# Fitting a Helical Minibinder to a DUF4294 Protein

A tyrosine, flanked by phenylalanines and aliphatic side chains, lay at the heart of the binding site on the target, a DUF4294 domain-containing protein from Mucilaginibacter.

Target sequence: MGKFFLIFIGIVFIAQTDKAQPNPKVWTPKYEVGLYNYLDSTSKSVMPDPVKRKKYVVFLVRRIKEGIPNGINSVSKDSLQSLHIRVEREYAIQEHNTGNADLVPFYEKWSPYTEKAFRQNYVAILGPKYPATVNKFCDCVIGKLKKIYPDSVLLPLPKDINKKVSKECLDVLQTP

Starting minibinder: MSSSSSSSLSDEEKVIEALEFIHELMAFLRLLRRLAKKHGDNPEVRRMYRYLLRRYRRVKRMFQ

Folding the sequences together gives this model.
């Protein structure tokens, strides 16, 4: 379960808990502030610098509003998830195009190309020492990452997830 | 004394560091690919390149 899925679930949850009125269908200032505070709180561990985090969260709120102008209840859960992934990629592209080269975490969709990229890099770095087992190690890591990130993998991985998969697959690497 | 191995990093720690580097490199290469059409001398890109190059050299030595 990825941190961005929790952010997406939180957006849906906020919409559900804001049902005190019979028909709140559009963005209000109160709802917008609530979304901002939620996203600021949930992105703190990924983006601890408050200046960079504010810029990031402001962008997310704006683009989410633009993508669902009639409120969160106007679209399906799948549409919200797709929008969230798209907005994250747009932010990374924006920072890129304005000359900011700081690494911004982003989701990369699983595909044969993505899996090949993981394997090629693992083989290049670990293969000289572990030529007999590095491919089995790759299978182990990719398999565990797909359980954590079934649709799209976060790059770079959070440090705790990186440590977990490294530790869980180490025996595979060291056992010919 | 035949044992001269340094144990400053365990095998587990080396693998953790290698995978961190690989995942950062994959993220940077995706960013660099998009920058290549627009980018001249961007100091932030040069700083990141130098950082990744230093890290590559360290990681490569761990698995000689």

The binder had two helices and 64 residues. Residues numbered above 64 belong to the target, and lower numbers to the binder unless stated otherwise. Helix 1 ran across the central tyrosine, Tyr122, while helix 2 rested against Ile125 and its neighbours.

Every structure and every effect on binding was computed, as a judgment of a predicted interface, and none was measured. Each variant was built from the best design so far, called the template, and compared with it.

## 1. I16Q and I22V

With I16Q and I22V, the binder's predicted hold on the target was essentially unchanged. In helix 1, Gln16 kept the backbone hydrogen bond to the target's Asn162 and the packing on Lys163, but lost Ser166. The shorter Val22 still met Asn121 and Tyr122, though no longer Ile125. These small losses seemed tolerable, and the starting design remained the template.

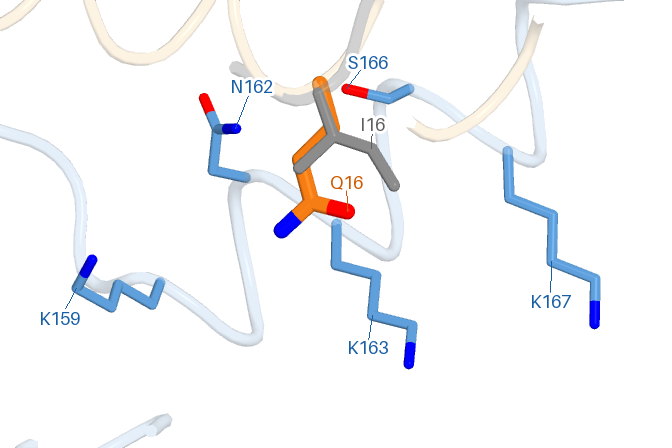
I16Q near the target's Asn162, Lys163 and Ser166, with the old side chain gray, the new one orange and target residues blue. In every panel, a dashed line is a polar contact in that particular model; the description keeps to bonds found in a majority of the models.

## 2. V15I and Y56F

For the pair V15I and Y56F, the computed verdict was destabilizing for binding. Ile15 added the target's Leu173 to the valine's contacts with Phe137 and Leu170. In helix 2, Phe56 lay on Ile125 as the tyrosine had. The binder shifted, but the contacts offered no clear reason for the decline. Neither substitution was kept.

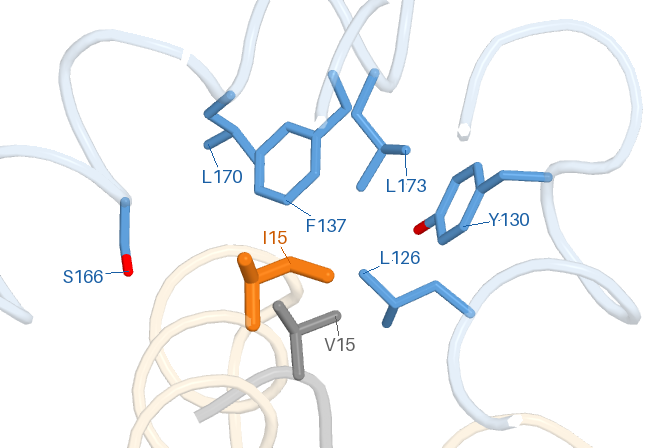
V15I beside the target's Phe137, Leu170 and Leu173.

## 3. E20N and R34F

Predicted affinity following E20N and R34F turned out higher. Asn20 retained a backbone hydrogen bond to the target's Asn162 but gave up the glutamate's salt bridge with Lys159. Arg34 had packed and hydrogen-bonded at His96, whereas Phe34 found no lasting partner. The binder moved, bringing its Lys60 onto Ile125. Since both positions lost contacts, the gain may have come from the new placement. This variant became the template.

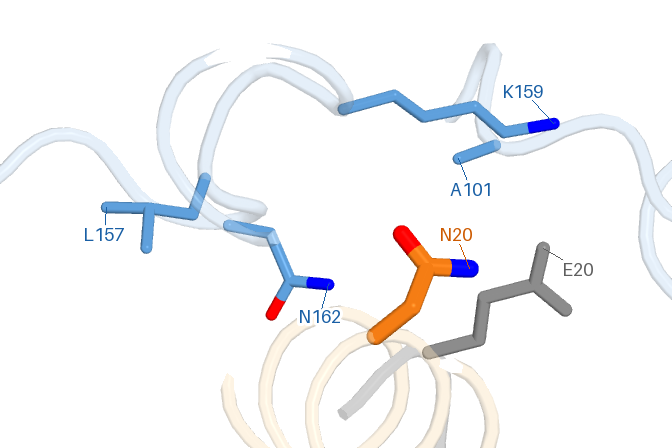
E20N near the target's Lys159 and Asn162, with the old binder laid onto the new pose.

## 4. A18V and K60R

The variant carrying A18V and K60R was predicted to be a much weaker binder. Ala18 had only grazed the target's Ile125, while Val18 pressed on both Ile125 and Leu126. Arg60 stayed on Ile125. Meanwhile the binder's Phe63 lost its packing and backbone hydrogen bond with Lys129, suggesting that the added bulk displaced the end of helix 2. The template was retained.

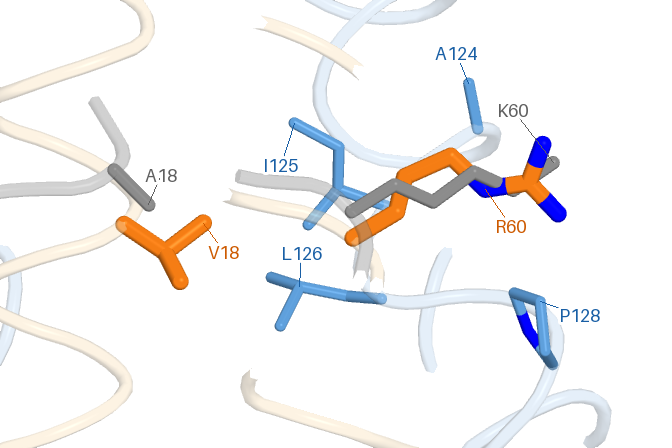
K60R and A18V around the target's Ala124, Ile125 and Leu126.

## 5. F28L and F63S

The F28L and F63S variant showed poorer modelled binding. Position 28 traded the target's Ala92 for His96. At the end of helix 2, Phe63 had covered Ile125, Leu126, Lys129 and Tyr130, but serine scarcely reached Ile125. The pose shifted, and Val15 lost Phe137. Uncovering this largely hydrophobic patch was the likelier cause, and the pair was dropped.

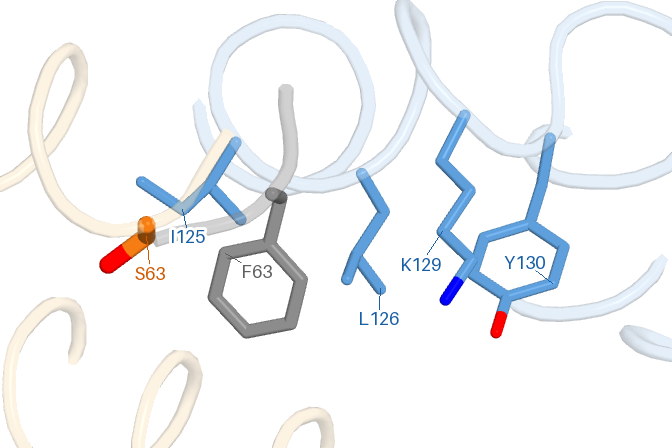
F63S opposite the target's Ile125, Leu126, Lys129 and Tyr130.

## 6. L19Y, R30K, R33Y and L35I

With L19Y, R30K, R33Y and L35I, the predicted hold loosened greatly. Tyr19 reached the target's Leu157, Asn162 and Val165 but lost the leucine's contact with Phe137, and nearby Ile16 came away from Asn162 and Lys163. Lys30 preserved the salt bridge with Glu108, Tyr33 made no stable contact, and Ile35 picked up Ile85. A large ring at position 19 may have crowded the helix out of place. None was kept.

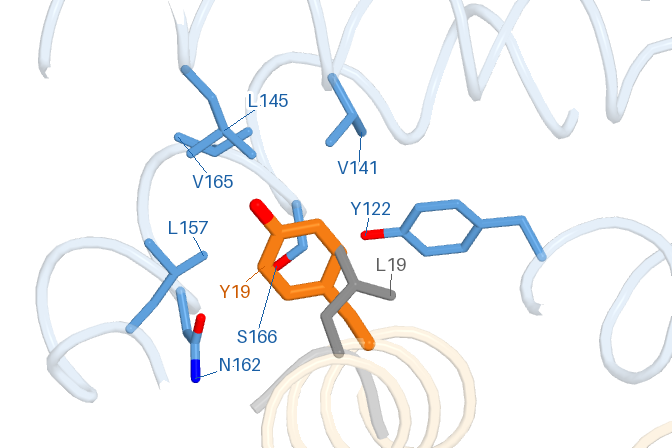
L19Y among the target's Tyr122, Val141, Leu157, Asn162 and Val165.

## 7. M26I and R33H

M26I together with R33H was computed to destabilize binding. The flexible Met26 had spanned the target's Ala117, Phe118 and Leu155, whereas the shorter, branched isoleucine met only Phe118. Arg33 had merely brushed Tyr113, and histidine found no partner. Lost reach at position 26 seemed the better explanation, and the template stood.

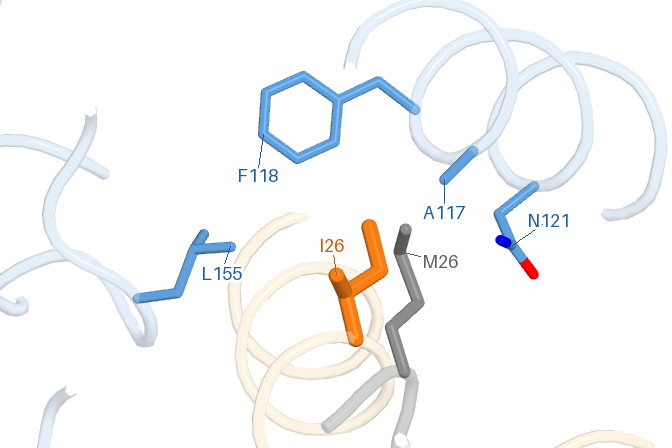
M26I beside the target's Ala117, Phe118 and Leu155.

## 8. E44K and V59A

Following E44K and V59A, both in helix 2, predicted affinity fell sharply. Glu44 had lain against the target's Ile85 and Arg86, but lysine made no persistent contact. Ala59 still touched Ile125 with a smaller side chain. The binder shifted, and Met26 lost Leu155. Either the charge reversal near an arginine or the thinner packing could have contributed. Both were discarded.

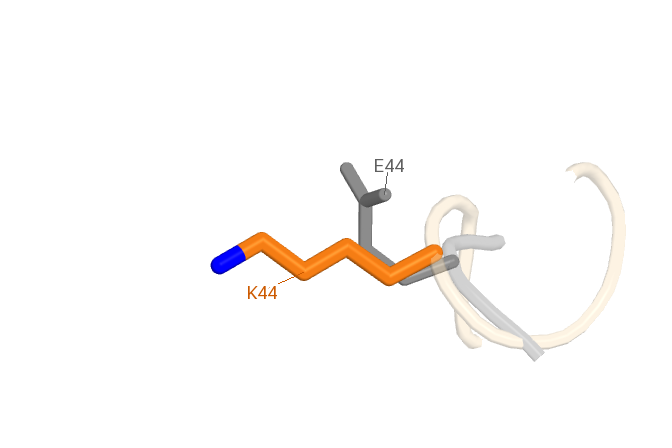
E44K, with the old binder laid onto the new pose and no target residue close enough to draw.

## 9. R30N and R47L

Built with R30N and R47L, the variant was modelled as the weaker binder. Arg30 had packed on the target's Phe106 and formed a salt bridge with Glu108. Asparagine, short and neutral, managed only a hydrogen bond to Glu108. Leu47 lost a glancing contact with Arg89. The result suggested that position 30 benefited from both length and positive charge, and the template was unchanged.

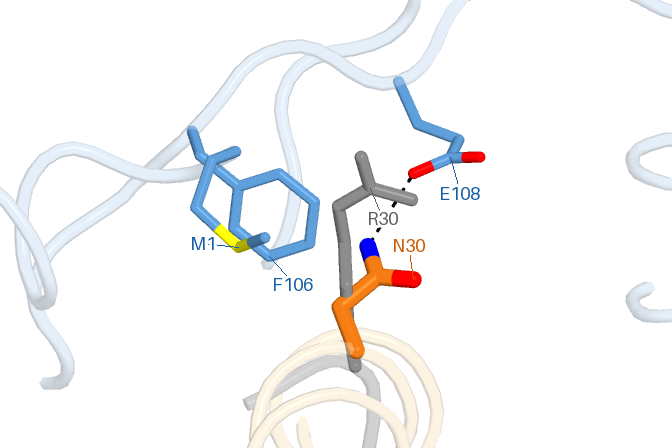
R30N near the target's Phe106 and Glu108.

## 10. H23W and E24L

The H23W and E24L variant showed far poorer predicted binding. Trp23 reached the target's Val141, Leu145 and Leu155, but forfeited the histidine's hydrogen bonds to Tyr122 and Asn162. Leu24 lost the glutamate's hydrogen bond to His96 and most of its packing. Neighbouring Asn20 and Met26 also lost contacts, so the bulky indole may have gained burial at the expense of the surrounding helix. Neither was carried forward.

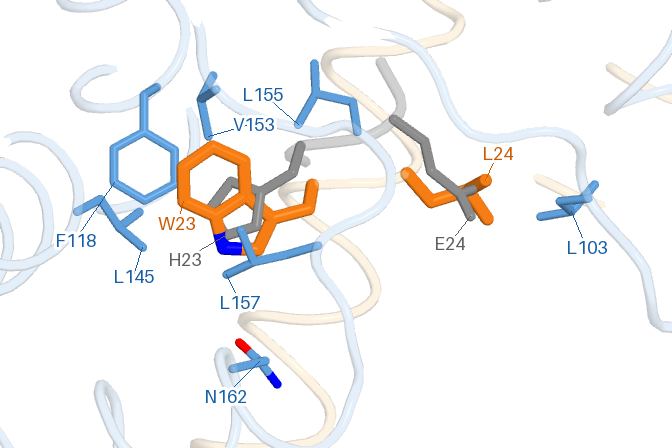
H23W and E24L with the target's Leu103, Phe118, Leu145, Leu155 and Asn162.

## 11. A18V, F28V, R30K and E44V

With A18V, F28V, R30K and E44V, the computed hold slackened markedly. Val18 again pressed on the target's Ile125 and Leu126. Val28 left Ala92, and Val44 left Ile85 and Arg86, while Lys30 reproduced the arginine's contacts. A18V had now appeared in two large declines, which cast suspicion on it without isolating it. The template stayed.

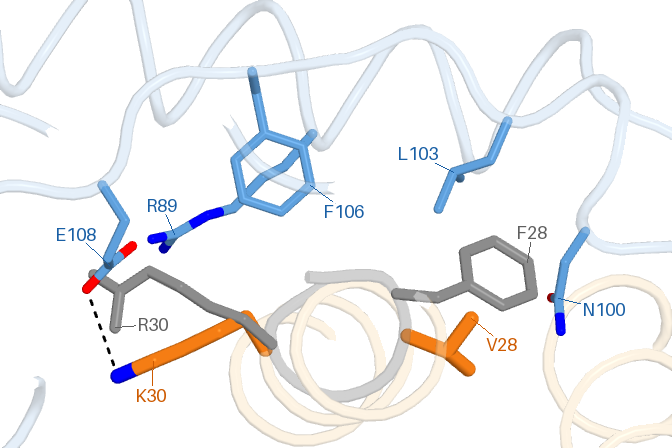
R30K and F28V near the target's Leu103, Phe106 and Glu108, with the old binder laid onto the new pose.

## 12. I22V, F28I, N42I and Y51F

The combination of I22V, F28I, N42I and Y51F was judged about neutral for predicted binding. Val22 again lost the target's Ile125, which the binder's Phe21 now touched, perhaps compensating. Ile28 moved from Ala92 to Leu103. Ile42, in the connecting loop, lost a faint contact with Ser82, and Phe51 lost Ile93. These outlying contacts appeared dispensable, but with no gain the template was retained.

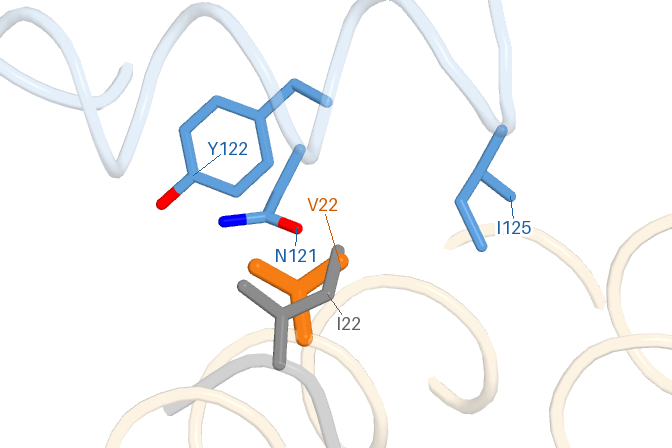
I22V beside the target's Asn121, Tyr122 and Ile125.

## 13. V15Y, A27N, E44G and F63Y

Predicted affinity after V15Y, A27N, E44G and F63Y was far lower, and the binder could not be placed reliably. In the template, Val15 sat on the target's Phe137 and Leu170, Ala27 on Leu155 and Pro156, and Phe63 on the patch around Leu126. Larger or more polar groups may have fitted these surfaces badly, and Gly44 may have weakened helix 2. All were discarded.

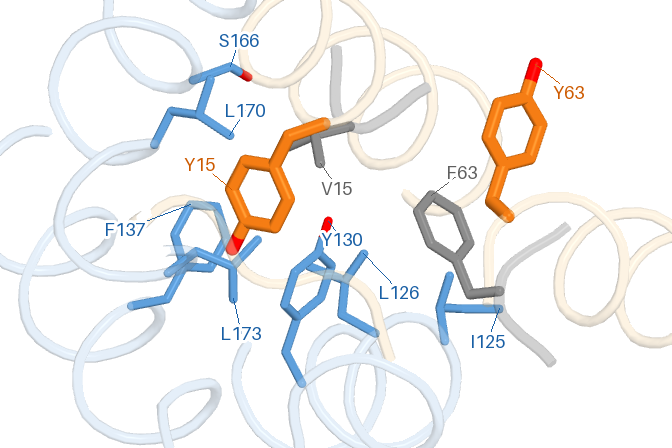
V15Y and F63Y near the target's Leu126, Tyr130, Phe137 and Leu170, with the variant laid onto the earlier design's pose.

## 14. L19E, H23R, L31R and M48R

The variant bearing L19E, H23R, L31R and M48R was predicted to be much the weaker binder, with no dependable binding geometry. Leu19 had faced the target's Tyr122, Phe137 and Val141, and His23 had faced Phe118 and Leu157. Burying charges there would probably be costly. Arg48 also replaced a methionine lying against Arg89, risking repulsion, while Leu31 had contributed little. The template stood.

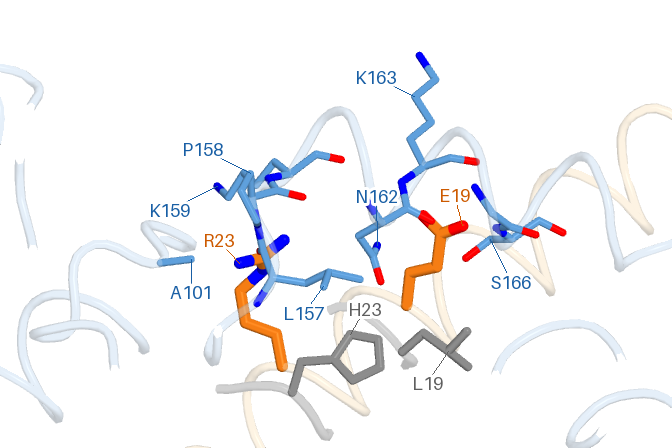
H23R and L19E near the target's Leu157, Asn162 and Ser166, with the variant laid onto the earlier design's pose.

## 15. D11R and E12M

The D11R and E12M variant showed poorer computed binding. Near the start of helix 1, Asp11 had formed a salt bridge with the target's Lys129, whereas arginine only skimmed Tyr130 and Gln174. Met12 packed on Lys167 and Leu170 as glutamate had, but without its charge. These lysines plausibly favored acidic partners, and both acids were retained.

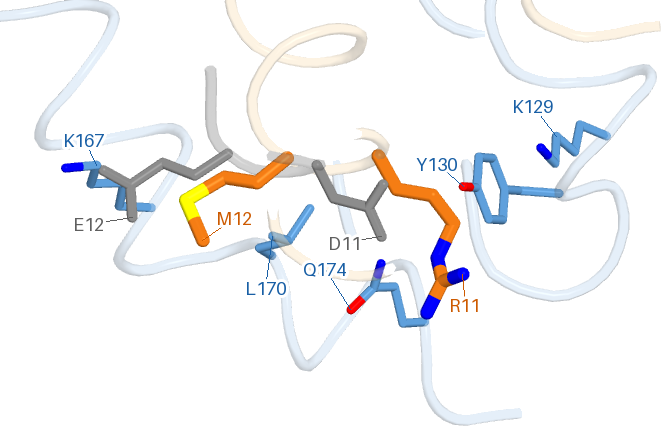
E12M and D11R near the target's Lys129, Lys167, Leu170 and Gln174.

## 16. V15I, H23S, F28S and Y56F

With V15I, H23S, F28S and Y56F, the predicted hold tightened. Ser23 lost the target's Phe118 and Tyr122, but kept a hydrogen bond to Asn162, added one to the backbone of Leu157 and nestled against Pro156. Ser28 left Ala92 and just grazed Leu103. Ile15 moved to Tyr130 and Leu173, and Phe56 remained on Ile125.

V15I and Y56F had fared worse on the starting design, so the serines or the altered background probably made the difference. A small polar side chain may have let helix 1 settle against the target's loop. All four substitutions entered the template.

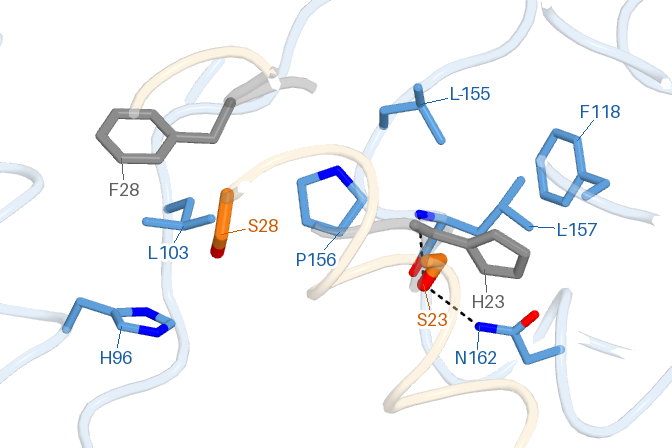
H23S and F28S near the target's Leu103, Pro156, Leu157 and Asn162.

## 17. L19G and R30K

For L19G with R30K, the computed verdict was stabilizing for binding. Glycine surrendered the leucine's packing on the target's Tyr122, Phe137, Asn162 and Ser166, leaving only faint contact. Lys30 kept Phe106 and the Glu108 salt bridge. As the binder shifted, Ile15 gained Phe137 and Leu170, and Glu12 formed a salt bridge with Lys167, although Ser23 lost its bond to Asn162.

Glycine usually costs helix stability, but here the vacated space may have allowed better seating, consistent with the earlier decline involving tyrosine. Both substitutions were adopted.

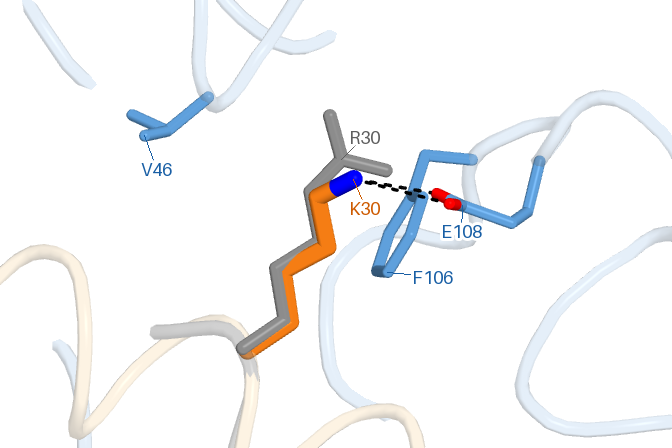
R30K beside the target's Phe106 and Glu108, with the old binder laid onto the new pose.

## 18. N20Y, I22R, F34I and K37N

Following N20Y, I22R, F34I and K37N, predicted affinity dropped steeply and no trustworthy pose emerged. In the template, Asn20 hydrogen-bonded to the target's Asn162, and Ile22 packed on Asn121, Tyr122 and Ile125. Positions 34 and 37 had no regular partners. The bulky ring at 20 and the charge at 22 were therefore the likelier causes. None was kept.

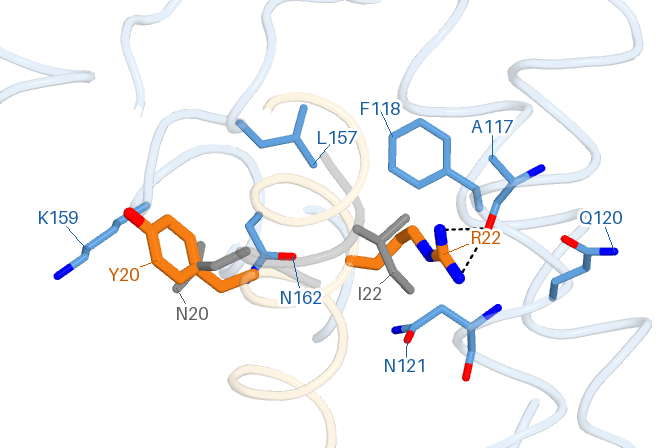
I22R and N20Y near the target's Phe118, Asn121, Lys159 and Asn162, with the substituted side chains shown in close-up.

## 19. E24L and E44R

The variant with E24L and E44R was modelled as neither stronger nor weaker. Leu24 packed on the target's Leu103 and Pro156, where glutamate had made little contact. Arg44 left Arg89 and hydrogen-bonded to the backbone of Gly99. This tolerance suggested that tryptophan had been the main burden in variant 10, and that position 44 did not require an acid, although the background had changed. The template was retained.

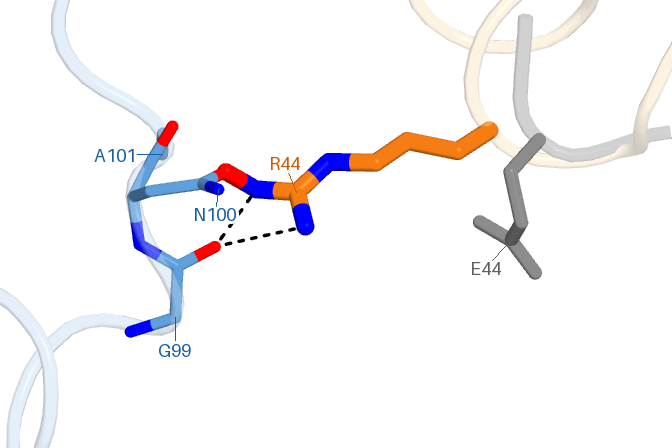
E44R near the target's Gly99, Asn100 and Ala101, with the old binder laid onto the new pose.

## The final design

Variant 17 was the best overall, carrying V15I, L19G, E20N, H23S, F28S, R30K, R34F and Y56F. Its interface was modelled with confidence, and its predicted binding was far better than that of the starting design.

Final sequence: MSSSSSSSLSDEEKIIEAGNFISELMASLKLLRFLAKKHGDNPEVRRMYRYLLRRFRRVKRMFQ

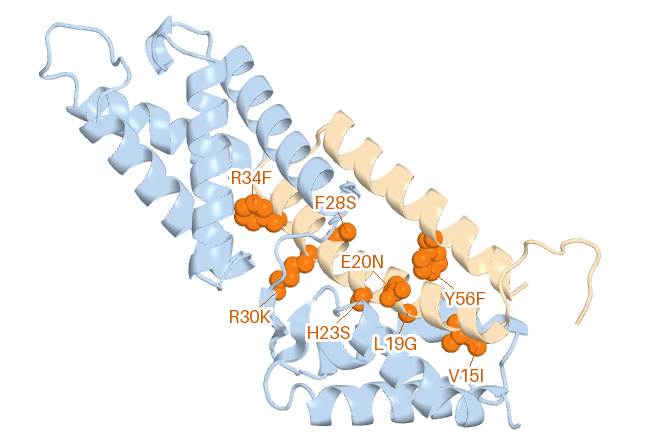
The final complex, with the target pale blue, the binder pale orange and side chains that differ from the start as orange spheres.

## What the target favored

Because substitutions always came in groups, the preference at each position remained an inference. The predictions favored a hydrophobic face on helix 1: an aliphatic residue at 15 against the target's Phe137 and Leu170, isoleucine or valine at 22 against Tyr122, and methionine at 26 reaching Phe118 and Leu155. On helix 2, they favored Phe63 over Leu126 and Tyr130, with Phe56, Val59 and Lys60 around Ile125.

Between these anchors, the best design used small side chains: alanine at 18 and 27, glycine at 19, and serine at 23 for a hydrogen bond to the Leu157 backbone. Asn20 paired with Asn162, and Ser28 with His96. At the ends of the interface, the predictions favored complementary charge, with acids at 11 and 12 facing Lys129 and Lys167, and lysine or arginine at 30 facing Glu108.

The predictions argued against added bulk at 18, large rings at 19 and 23, charges at 19, 22 and 23, and shortening Met26 or Phe63. Extra contacts at one position often accompanied weaker predicted binding, so the preferred side chain appeared to be the one that let its neighbours sit well.